The binder covers a mostly helical surface, where nonpolar side chains lie among charged ones, on the nascent polypeptide-associated complex protein of a Nitrososphaerota archaeon. The target sequence, which may be one domain of the protein, is: MKMFRMNRDMRRMLEKMGVKIEELQNVKEVIIRTDKEEYIIKKPAVNLVKMQGTLSFEIIGGEFTKNPLEREEVPIEIKEDDVLLVAKETGVSKDEAEKVLRETNGDIALAILKIQERKSNNP

The binder is a 113-residue nanobody, and its starting sequence is: DVQLQASGGGSVQAGGSLRLSCVASQNIFSNNPTGWYRQVPGSQRERVALIVRDSILYAGSVEGRFTISRDNAKNSIYLQMNNLKPEDSAVYYCRAVRGQDYWGQGTQVTVSS

Here is the predicted structure of the unmutated complex.
Amino acid sequence: MKMFRMNRDMRRMLEKMGVKIEELQNVKEVIIRTDKEEYIIKKPAVNLVKMQGTLSFEIIGGEFTKNPLEREEVPIEIKEDDVLLVAKETGVSKDEAEKVLRETNGDIALAILKIQERKSNNP
Amino acid sequence: DVQLQASGGGSVQAGGSLRLSCVASQNIFSNNPTGWYRQVPGSQRERVALIVRDSILYAGSVEGRFTISRDNAKNSIYLQMNNLKPEDSAVYYCRAVRGQDYWGQGTQVTVSS
Repeated sequence: MKMFRMNRDMRRMLEKMGVKIEELQNVKEVIIRTDKEEYIIKKPAVNLVKMQGTLSFEIIGGEFTKNPLEREEVPIEIKEDDVLLVAKETGVSKDEAEKVLRETNGDIALAILKIQERKSNNP
Repeated sequence: DVQLQASGGGSVQAGGSLRLSCVASQNIFSNNPTGWYRQVPGSQRERVALIVRDSILYAGSVEGRFTISRDNAKNSIYLQMNNLKPEDSAVYYCRAVRGQDYWGQGTQVTVSS
């Protein structure tokens, strides 16, 4: 549904259809979080729209910032000593140990657990 | 199932010492990755000290000041913290990994300037 631009005729029509519109005052920010991103909108205009028991918010303007929440190929500093420790403990190659360390975001204990689980599931 | 109980936190002046303890309900520390982590509100947990078999790893910021130890007869691990700094203030969690990830409930350490 396309967001309506609020002019006098549109407002009058919506009110006749039982839509109640109320402007929220002094909104400092609106934060919208998804599974992938966070949207921060500072000093927006915000309207509360109520229609037959349904509550909606219309957010107009403001200063917009989008921040990623999903981490894919984030540079994680993997220390050579950590790679060697995982390889020694599990018996896998350095390349495999480093790969699994990256998968666990540098978490040595989880890397060891993950490698051990793979060996158990690979008859 | 395994329960981990952390204790020994408190408030101390900079330069002071504290000893944290973590007791497990069964023998879990002997042959499993085991250690201490800490978390400041709003940040991710960070590794402080980890025992893997006979190897011990410390975070660079605590090396030389903190010592992890293990007492398998008491199903316990410890963290001796010396020369504490305000930046060491955090909730400290013990951890063991055996088939899955086990965490203690945390103990607060607060270091005043």

Residues are numbered sequentially along each chain, not by an antibody scheme. All structures and changes in binding here come from computation, not experiment. Each mutant is made from, and compared with, the best design so far, called the incumbent.

What happens with p.Pro33Asn, in the binder's CDR1? The mutant is predicted to bind far worse. Pro33 rests against the target's Ala109 and Ile112, whereas with asparagine the model cannot place the binder reliably. A polar amide probably suits this nonpolar spot poorly, and proline's restraint on the loop may matter too.

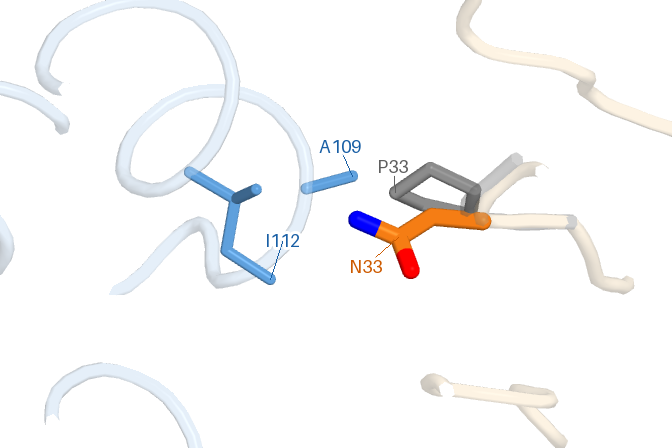
The p.Pro33Asn mutant is laid onto the incumbent's pose near Ala109 and Ile112, with the old side chain gray, the new one orange and target residues blue. In every panel, a dashed line is a polar contact in that particular model; only those that persist from model to model count as bonds in the text.

How does p.Val97Tyr fare in CDR3? It underperforms by a wide margin in silico. Val97 touches the target's Ala109 and Leu113, and the mutant has no dependable binding geometry. The likely explanation is that a space suited to a small branched side chain cannot hold a long aromatic one.

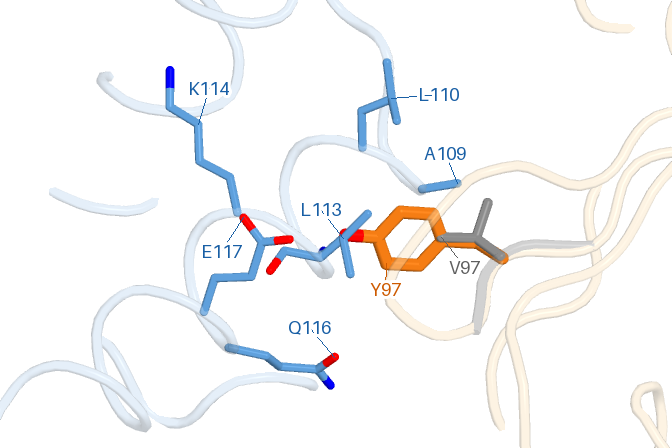
The p.Val97Tyr mutant is overlaid on the incumbent's pose beside target residues including Ala109, Leu110 and Leu113.

What does p.Leu57Gly do in CDR2? Predicted binding is weaker. Leu57 lies against the target's Leu85, and with glycine the binder's placement becomes uncertain. Removing the side chain presumably gives up a useful hydrophobic contact and may loosen the backbone.

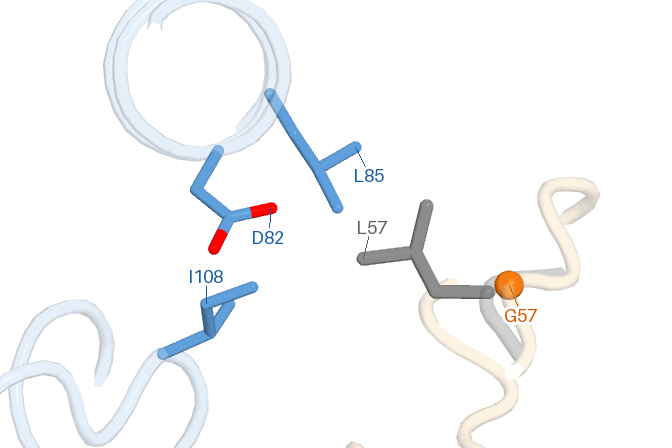
The p.Leu57Gly mutant is superimposed on the incumbent's pose, with the target's Asp82, Leu85 and Ile108.

How does p.Arg95Tyr, in CDR3, compare? It comes out far behind in the prediction. Arg95 forms a salt bridge with the target's Asp107, and the mutant yields no trustworthy complex. Tyrosine has no positive charge to offer the carboxylate, which suggests that this pairing helps anchor the binder.

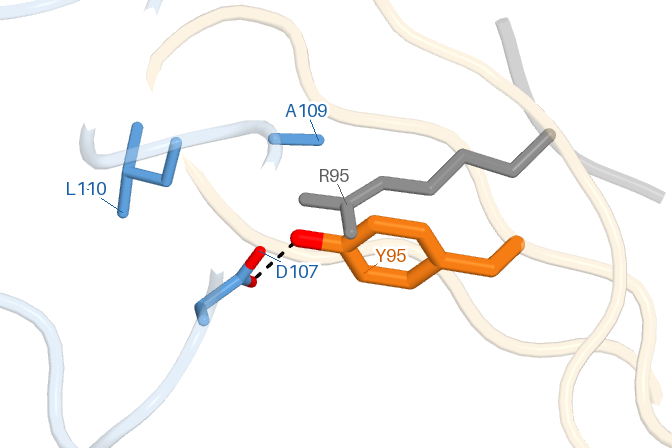
The p.Arg95Tyr substitution is shown with the target's Asp107, Ala109 and Leu110.

What about p.Pro33Phe in CDR1? This mutant is less likely to bind, by the model. Proline's contacts with the target's Ala109 and Ile112 give way to an uncertain arrangement. Since both a polar and a large nonpolar replacement fall short, the position seems to depend on proline's compact shape or rigidity, beyond simple hydrophobicity.

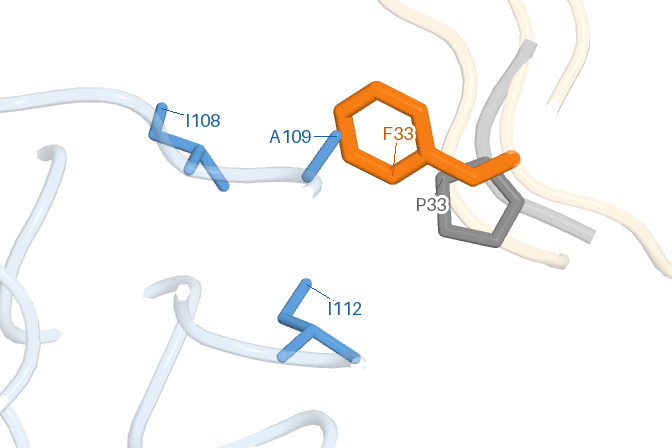
The p.Pro33Phe substitution is shown with the target's Ile108, Ala109 and Ile112.

What follows from p.Leu57Phe in CDR2? Predicted binding is much weaker. Leucine meets the target's Leu85, but with phenylalanine the model settles on no convincing fit. Taken with the glycine mutant, this suggests a site that needs some nonpolar bulk yet cannot accommodate a rigid ring.

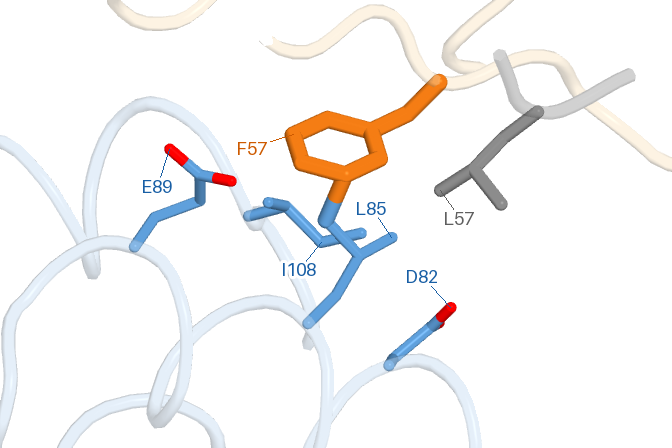
The p.Leu57Phe substitution appears among the target's Asp82, Leu85, Glu89 and Ile108.

And p.Leu50Phe, also in CDR2? It greatly outperforms the incumbent in silico and is carried forward. Leu50 reaches only the target's Ile108, while Phe50 spans Leu85, Ile108 and Ala109. The broader ring probably fills a hydrophobic space that leucine leaves partly empty.

Other binder residues adjust as well. Framework residue Arg47 now touches the target's Ile108, and Ser55 contacts Leu85 and hydrogen-bonds to Lys88, although Val52 loses touch with Ile112.

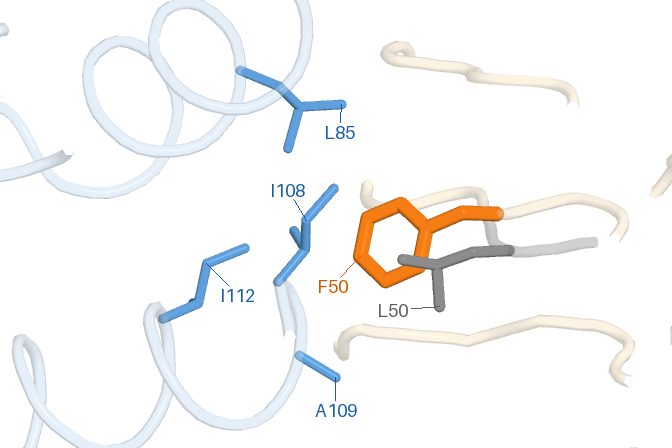
The p.Leu50Phe substitution is shown with the target's Leu85, Ile108, Ala109 and Ile112.

What is the effect of p.Val52Tyr in CDR2? The mutant is predicted to bind better and becomes the incumbent, keeping Phe50. Val52 by now touches only the target's Glu89. Tyr52 retains that contact, reaches Leu85 and Ile112, and hydrogen-bonds to Gln116. The ring plausibly helps by covering nonpolar surface beyond valine's reach.

Nearby, the binder's Arg53 trades its salt bridge with Glu89 for a hydrogen bond to that residue's backbone. Ser55 gains contact with Glu89 but loses its bond to Lys88, and Arg47 comes close to the target's Lys79, another positive charge. The predicted gain is the net result of these shifts.

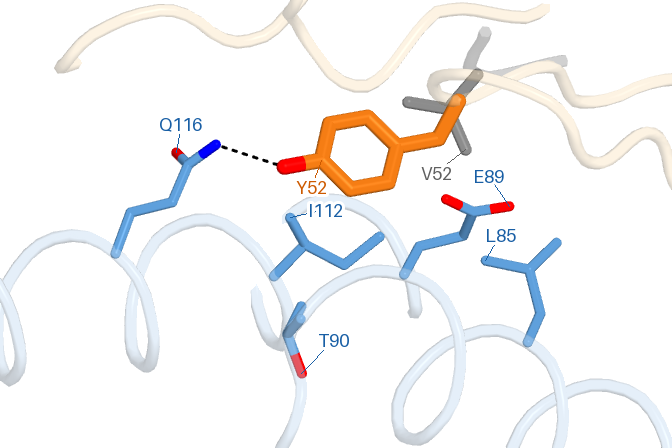
The p.Val52Tyr substitution is shown with the target's Leu85, Glu89, Thr90, Ile112 and Gln116.

How does p.Tyr52Lys turn out? The prediction puts it far behind. Tyr52 engages the target's Leu85, Glu89, Ile112 and Gln116, while the lysine mutant has no reliable placement. Lysine might in principle pair with Glu89, but a flexible, charged chain is probably a poor cover for the leucine and isoleucine.

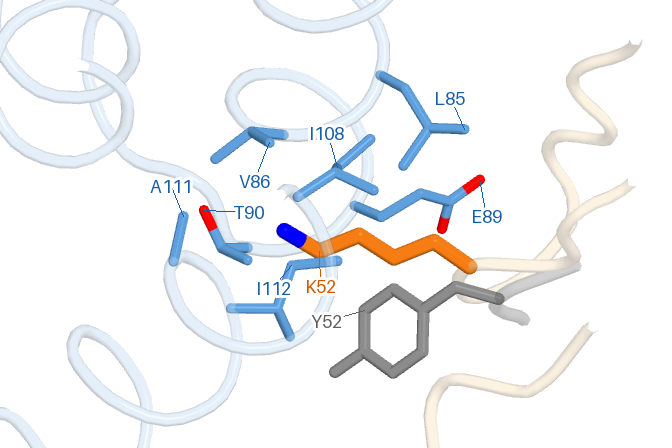
The p.Tyr52Lys mutant is laid onto the incumbent's pose near target residues including Leu85, Glu89 and Ile112.

What comes of p.Arg53Trp in CDR2? Predicted binding is about the same, so the incumbent stays. Both side chains lie against the target's Glu89, but the mutant lacks the hydrogen bond to its backbone. In this setting, neither that bond nor the positive charge appears essential.

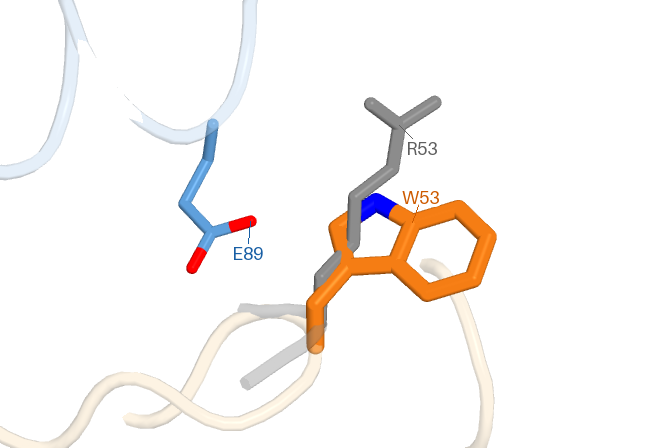
The p.Arg53Trp substitution is shown beside the target's Glu89.

How does p.Tyr52Phe compare? It comes out roughly level in the prediction, and Tyr52 is retained. Phenylalanine keeps the contacts with the target's Leu85, Glu89 and Ile112 but has no hydroxyl to bond with Gln116. This comparison isolates the hydroxyl and suggests that the ring supplies most of tyrosine's benefit.

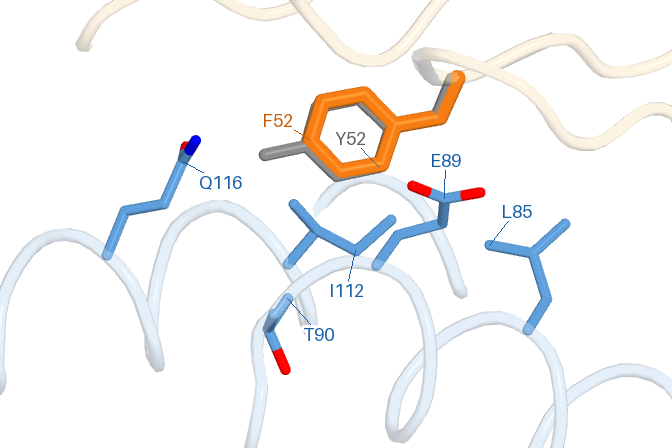
The p.Tyr52Phe substitution appears with the target's Leu85, Glu89, Thr90, Ile112 and Gln116.

What happens with p.Gly99Ser in CDR3? The mutant performs much like the incumbent in silico and is not adopted. Glycine and serine alike only graze the target's Leu113 and Glu117. At the rim of the interface, a small added side chain seems to have little to gain or disturb.

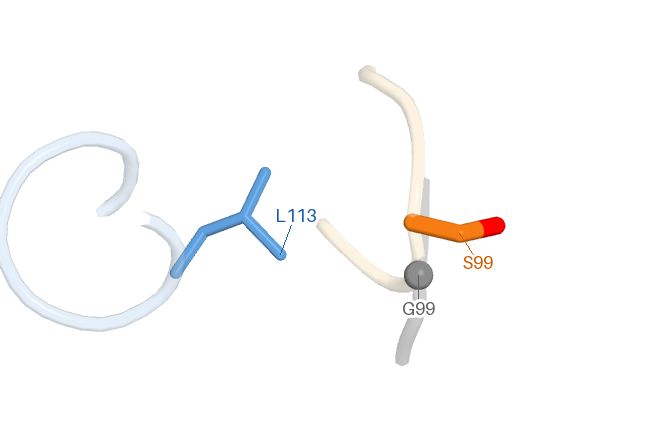
The p.Gly99Ser substitution is shown near the target's Leu113.

What does p.Leu57Phe do now that Phe50 and Tyr52 are present? It is far less likely to bind, by the model. Leu57 here nestles against the target's Asp81, Asp82 and Leu85, and phenylalanine again leaves the complex poorly defined. The same outcome in two backgrounds strengthens the inference that the ring does not fit this site.

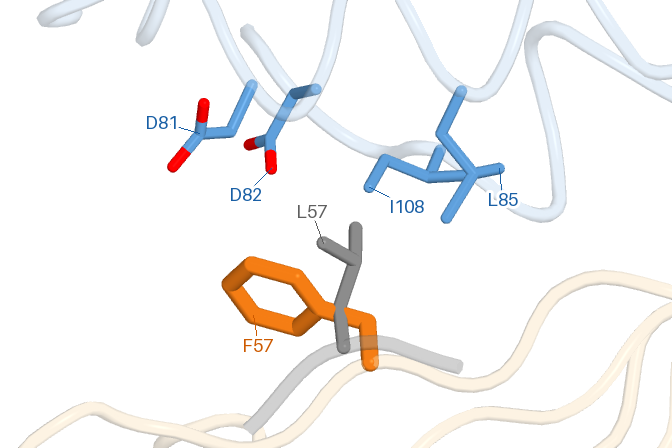
The p.Leu57Phe substitution is shown with the target's Asp81, Asp82, Leu85 and Ile108.

How does the reversion p.Phe50Leu fare? Predicted binding is far weaker. In the incumbent, Phe50 touches the target's Leu85, Ile108, Ala109 and Ile112, whereas leucine keeps only Leu85 and Ile108. The binder's Arg47 is no longer close to the like charge of Lys79, but any relief appears too small to compensate. Tyr52 therefore seems unable to stand in for the ring at position 50.

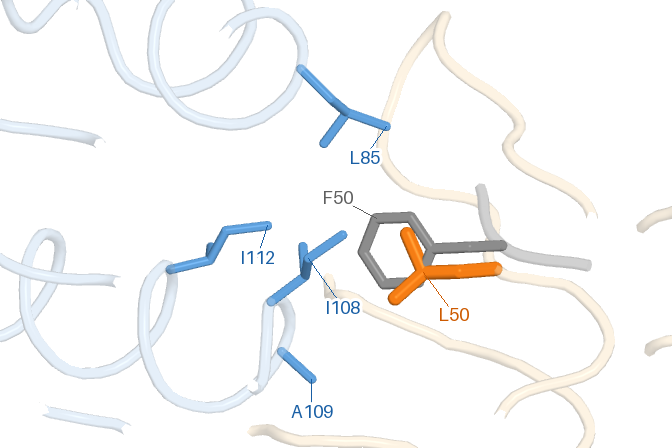
The p.Phe50Leu substitution is shown with the target's Leu85, Ile108, Ala109 and Ile112.

What about p.Asp54Gly in CDR2? The prediction shows little change, and the incumbent remains. Asp54 makes a backbone hydrogen bond to the target's Glu89 while holding its own negative charge nearby, and glycine merely brushes that residue. Losing the bond and relieving the repulsion may cancel out, or both may be minor.

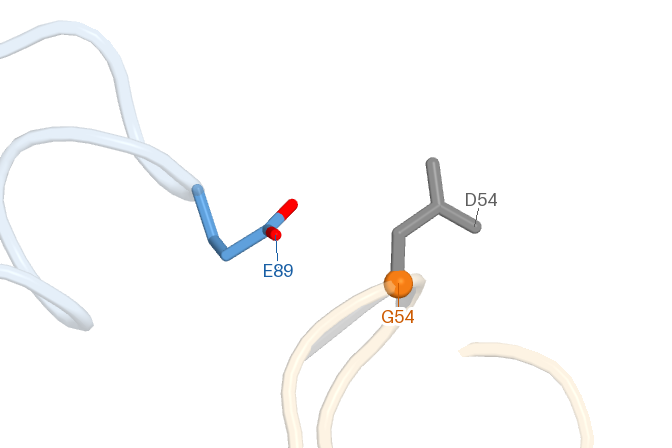
The p.Asp54Gly substitution is shown beside the target's Glu89.

What is the result of p.Phe50Trp? The mutant is predicted to bind much worse. Phenylalanine sits among the target's Leu85, Ile108, Ala109 and Ile112, but with tryptophan no credible docked arrangement emerges. The space appears to have a size limit, with leucine too small to fill it and a double ring too large to enter.

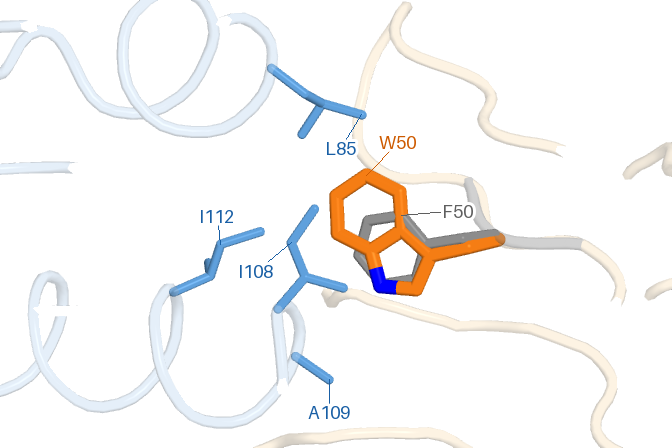
The p.Phe50Trp mutant is overlaid on the incumbent's pose, with the target's Leu85, Ile108, Ala109 and Ile112.

The best design overall is p.Leu50Phe+p.Val52Tyr, which is predicted to bind far better than the starting nanobody and has a confidently modelled interface. Its sequence is: DVQLQASGGGSVQAGGSLRLSCVASQNIFSNNPTGWYRQVPGSQRERVAFIYRDSILYAGSVEGRFTISRDNAKNSIYLQMNNLKPEDSAVYYCRAVRGQDYWGQGTQVTVSS

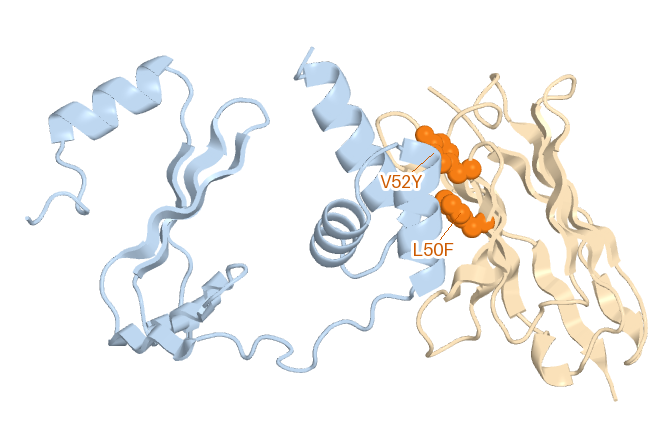
The whole final complex shows the target in pale blue and the binder in pale orange, with the side chains that differ from the start as orange spheres.

The predictions favor a binder that closely covers the target's nonpolar patch of Leu85, Ile108, Ala109 and Ile112. That calls for phenylalanine at binder position 50 and an aromatic ring, either tyrosine or phenylalanine, at 52. Around them, the model prefers the compact Pro33 against Ala109 and Ile112, the small Val97 against Ala109 and Leu113, and the aliphatic Leu57 against Leu85. It also favors keeping Arg95 opposite the target's Asp107. The binder's Arg47 forms a salt bridge with Asp82, though no mutant tests its importance.

Binder positions 53, 54 and 99 each tolerate the one substitution tried, without a predicted gain. The changes the predictions disfavor are aromatic rings at 33, 57, 95 or 97, asparagine at 33, glycine at 57, lysine at 52, and leucine or tryptophan at 50. On this surface, added bulk appears to pay only where there is nonpolar space of the right size to fill.